User: How can a binder cover a surface where greasy side chains lie among charged and polar ones? The target is a DUF1330 domain-containing protein from a Gammaproteobacteria bacterium.

Target: MSLIMVAIISIEDEDKYLEYQNKVLPMFEELGIEVLAVDDSPKPIEGEARNQRIVVLRFADEEGFYGWYESEAYKAIKPIRLKASHGEVHLLQELNLRF

Starting 81-residue minibinder: HVTPQEDAQHDALLAEAKQLLPSIRRIGDKEAAAMLQETIEDFEDAYFHSGSPRKARNHFLRLLMTVQLFKRRFARELAAQ

Model: It has to bury nonpolar surface while leaving polar groups a partner or access to water. All structures and binding outcomes here are predictions, with no measurements behind them. Each variant is built on the baseline, the best design so far.

User: Suppose M65N is present. Is the binder predicted to be poorer?

Model: Yes, far poorer. In the binder's helix 3, M65 nestles against target Q21, L25, V38 and R53, with a backbone hydrogen bond to R53. Asparagine yields no reliable bound structure, perhaps because it is too short and polar for that space.

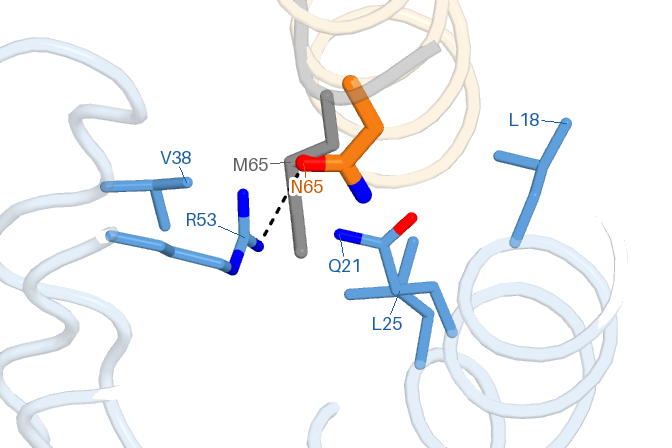
M65N with target L18, Q21, L25, V38 and R53; the old side chain is gray, the new orange and the target blue. Each close-up shows one of several predicted models, with close polar atoms joined by dashes; the text counts only contacts that most of the models share.

User: Does R62E outperform the baseline?

Model: No, predicted binding is alike. R62 in helix 3 rests on target L25, while glutamate only grazes Q21 and L25. The positive charge seems dispensable.

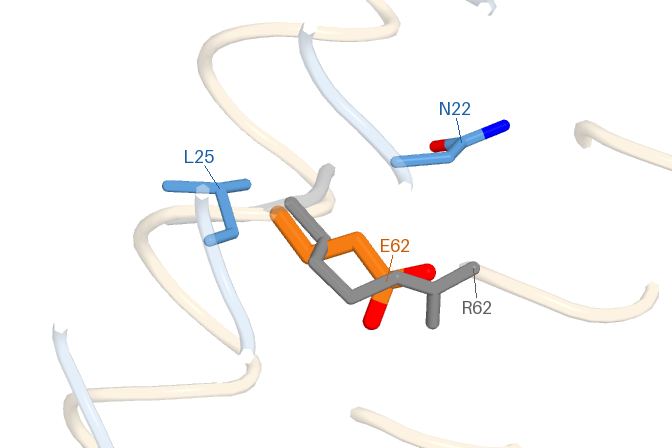
R62E beside target N22 and L25.

User: Which way does binding move with V2L and A17G?

Model: It is predicted to stay flat. Neither loop position 2 nor position 17 in helix 1 keeps contact with the target, before or after.

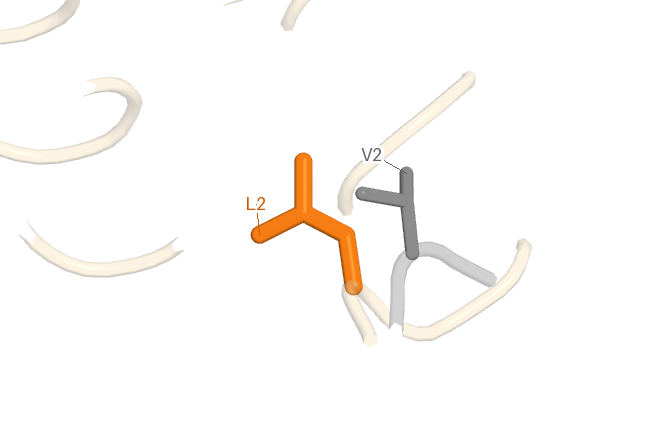
V2L, with no target residue near enough to draw.

User: Would M65G make a poorer binder?

Model: Yes, by prediction. Glycine keeps the backbone bond to target R53 but gives up methionine's packing, probably leaving a cavity. Binder N58 and Q68 also lose hydrogen bonds to target E29 and R53, though some contacts form elsewhere.

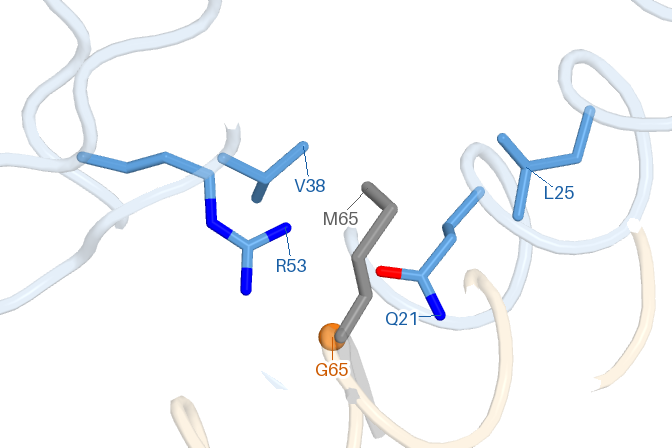
M65G with target Q21, L25, V38 and R53.

User: Does L69F beat the baseline?

Model: No, it is predicted to underperform. L69 in helix 3 fits among target I11, E14, Y17, L18 and R53. Phenylalanine reaches only E14 and L18, and binder M65 and Q68 lose hold of target R53. The rigid ring seems a poor fit.

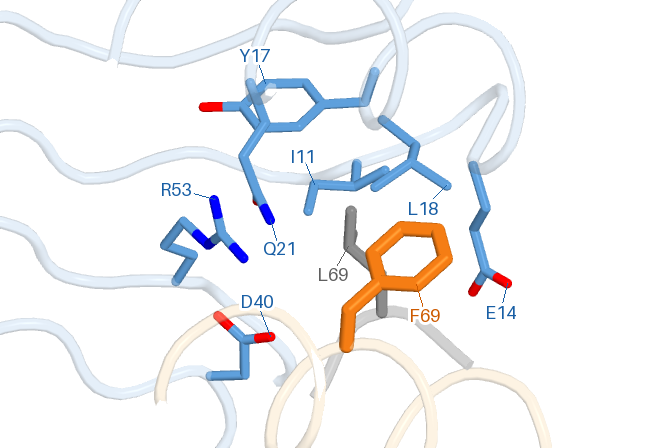
L69F amid target I11, E14, Y17, L18 and R53.

User: Where does R62P take binding?

Model: Downward, in the prediction. Both residues touch target L25, so contacts don't explain it. Proline lacks a backbone amide hydrogen and probably disturbs helix 3.

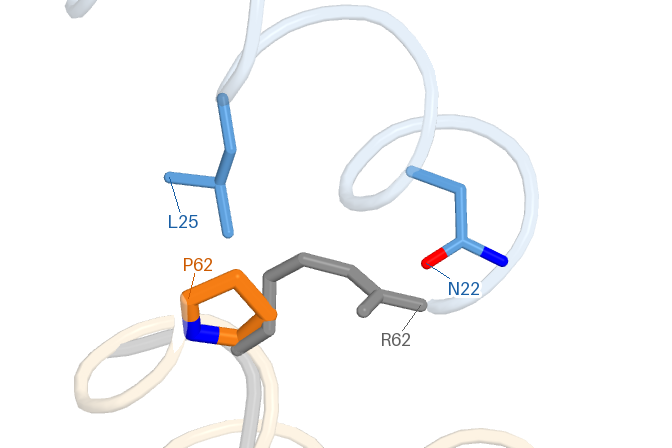
R62P beside target N22 and L25.

User: Suppose the change is R54K. Is binding poorer?

Model: No, it is expected to be about as good. R54 in helix 3 only brushes target E29, and lysine makes no lasting contact, so little seems lost. The starting design remains the baseline.

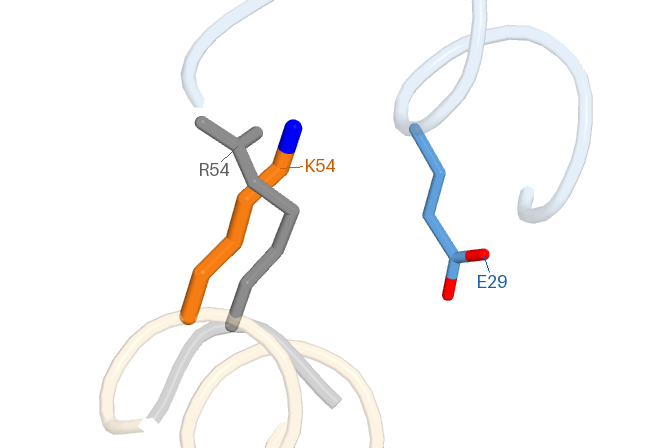
R54K near target E29.

User: Does N58Y outperform it?

Model: Yes, it is predicted to bind better and becomes the baseline. N58 in helix 3 touches and hydrogen-bonds to target E29. Tyrosine drops that bond but lies against both L25 and E29, plausibly burying more nonpolar surface.

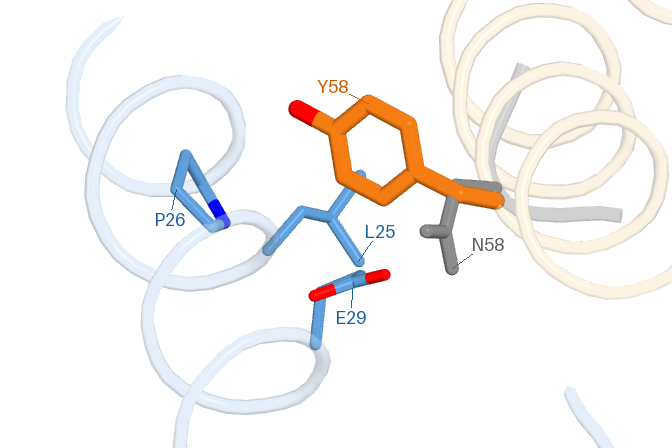
N58Y with target L25, P26 and E29.

User: Which direction does binding move with R73P?

Model: Downward, as computed. Proline still touches target E14 but loses arginine's salt bridge to D15, and may distort helix 3. New bridges from binder R72 to target E14 and D40 apparently don't compensate.

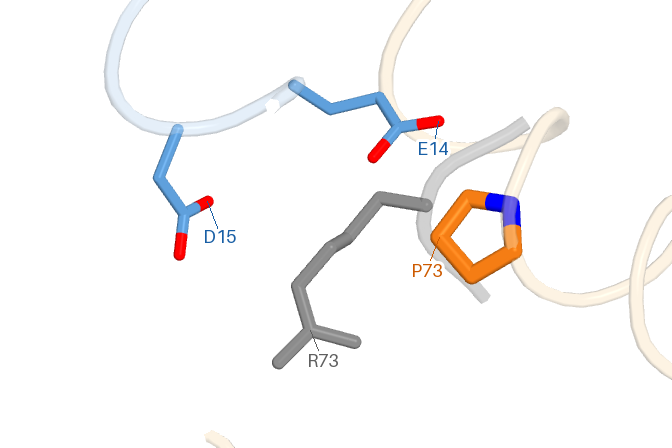
R73P beside target E14 and D15.

User: Would L61I with L69R make a poorer binder?

Model: Yes, a far poorer one by prediction. In helix 3, isoleucine 61 keeps target V35 and adds L25. Arginine 69 bridges to target D15 but retains only L18 of leucine's partners, and binder M65 and Q68 lose their bonds to target R53. Charge in a nonpolar niche is a likely cause, though neither change is isolated.

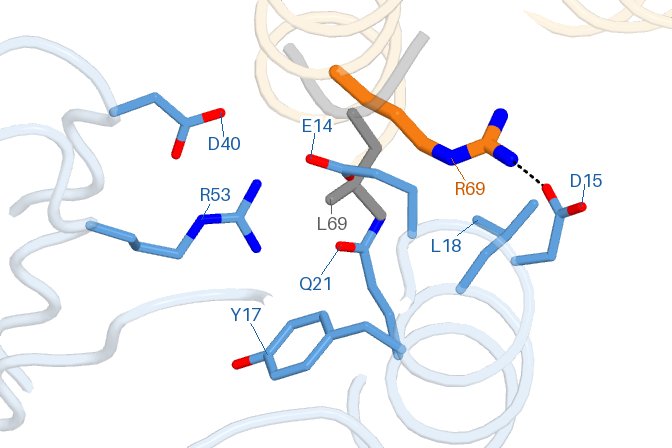
L69R among target E14, D15, Y17, L18 and R53.

User: Does R62F with T66W beat the baseline?

Model: No, its predicted binding is far worse. Both original helix 3 residues only skim the target. Phenylalanine settles on target L25, while tryptophan meets L18 and hydrogen-bonds to N22, but binder M35, R54 and M65 lose contacts. The added bulk may displace neighbors, with either change or both responsible.

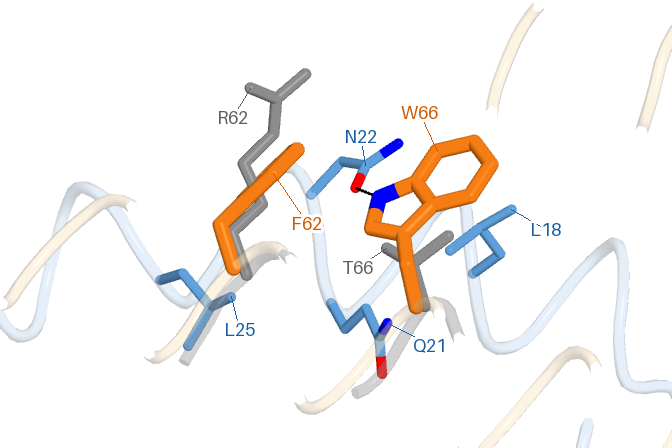
R62F and T66W with target L18, Q21, N22 and L25.

User: Which way does R73K move binding?

Model: Upward, in the prediction, so K73 joins Y58 in the baseline. Lysine, like arginine, touches target E14 and D15 and forms a salt bridge with D15. The contacts don't explain the gain.

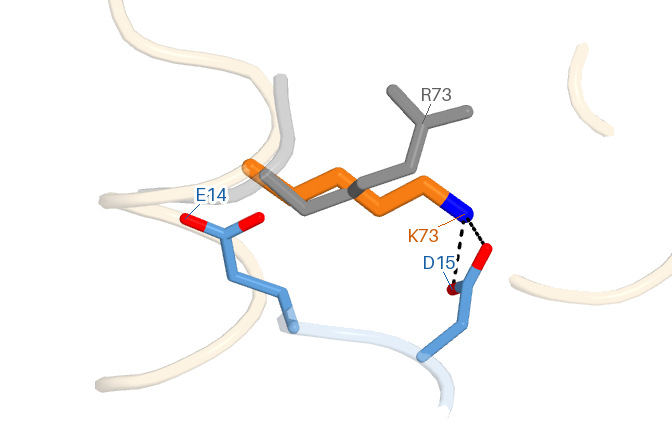
R73K beside target E14 and D15.

User: Suppose R72Y is present. Is binding poorer?

Model: Yes, far poorer as modelled. R72 in helix 3 hydrogen-bonds to target N51 and the I11 backbone, and lies against E14 and D40. Tyrosine keeps the I11 bond but loses the N51 bonds and D40 contact, while binder Q68 and L69 lose target R53. This acidic corner probably prefers arginine's charge and multiple hydrogen-bond donors.

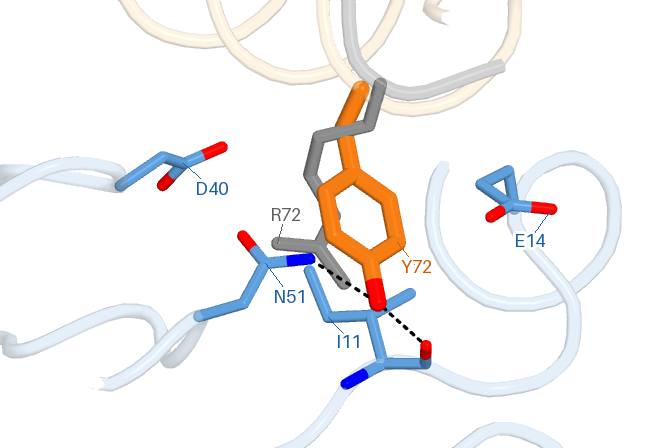
R72Y with target I11, E14, D40 and N51.

User: Does M35E outperform the baseline?

Model: Yes, it is predicted to, and it carries forward. From helix 2, glutamate preserves methionine's contact with target L18 and adds a hydrogen bond to N22. Binder T66 also gains a bond to target Q21, and binder L69 a contact with target E14. Glutamate's carbon stem and polar tip seem suited to this mixed patch.

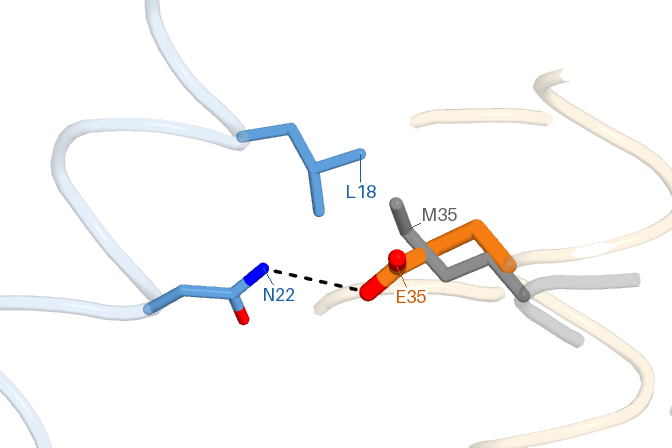
M35E beside target L18 and N22.

User: Where does binding go with Y58M and M65K?

Model: Sharply downward, by prediction. In the baseline, Y58 covers target L25 and E29, and M65 sits among target Q21, L25, V38 and R53. The variant has no trustworthy bound arrangement to compare. Burying lysine beside target R53 could be costly, but Y58M may contribute too.

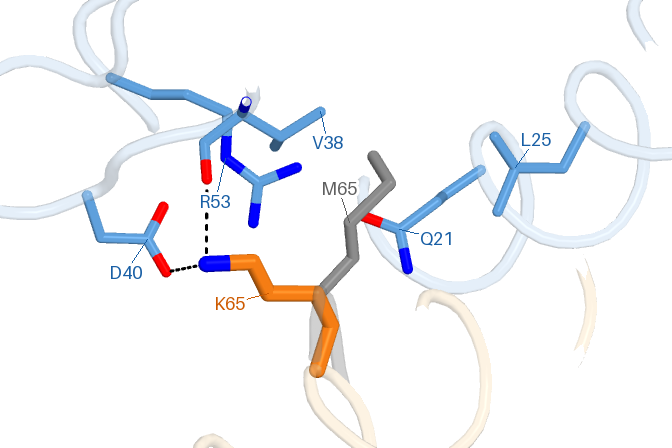
M65K with target Q21, L25, V38, D40 and R53.

User: Would V2L with A32S make a poorer binder?

Model: No, a better one is predicted, and both changes stay. Neither loop position 2 nor position 32 in helix 2 holds a steady target contact before or after, and binder R54 stops packing against target E29. Contacts don't explain the gain, and neither change can be credited alone.

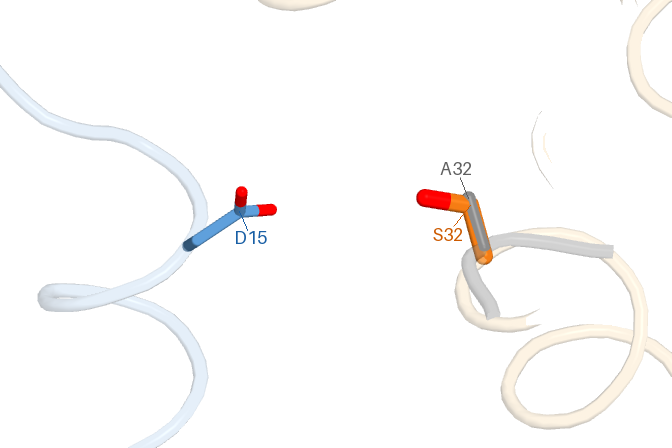
A32S near target D15.

User: Which design ranks best overall?

Model: The one carrying V2L, A32S, M35E, N58Y and R73K. It is predicted to bind far better than the start, with a confidently modelled interface.

Its sequence: HLTPQEDAQHDALLAEAKQLLPSIRRIGDKESAAELQETIEDFEDAYFHSGSPRKARYHFLRLLMTVQLFKRKFARELAAQ

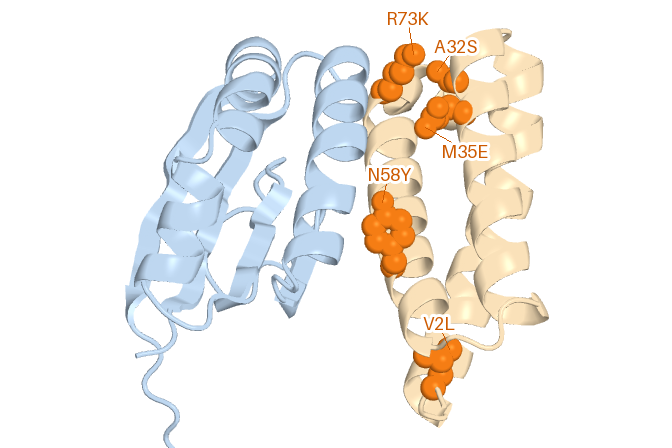
The whole final complex, with the target pale blue, the binder pale orange and side chains differing from the start as orange spheres.

User: What does this target want from a binder?

Model: The predictions favor an intact helix 3 with a fitted nonpolar center: binder M65 against target L25, V38 and R53, and binder L69 among target I11, Y17 and L18. Binder L61 and F70 flank them, and tyrosine at 58 extends the cover over target L25 and E29.

Around that center they favor polar partners: glutamate at 35 for target N22, arginine at 72 for target N51 and the I11 backbone, and lysine at 73 for target D15. Binder T66 and Q68 supply further hydrogen bonds.

They argue against small or polar residues at 65, phenylalanine at 69, tyrosine at 72, proline at 62 or 73, and paired bulky rings at 62 and 66. Positive charge at 65 or 69 also looks unfavorable, though that evidence comes only from combined changes.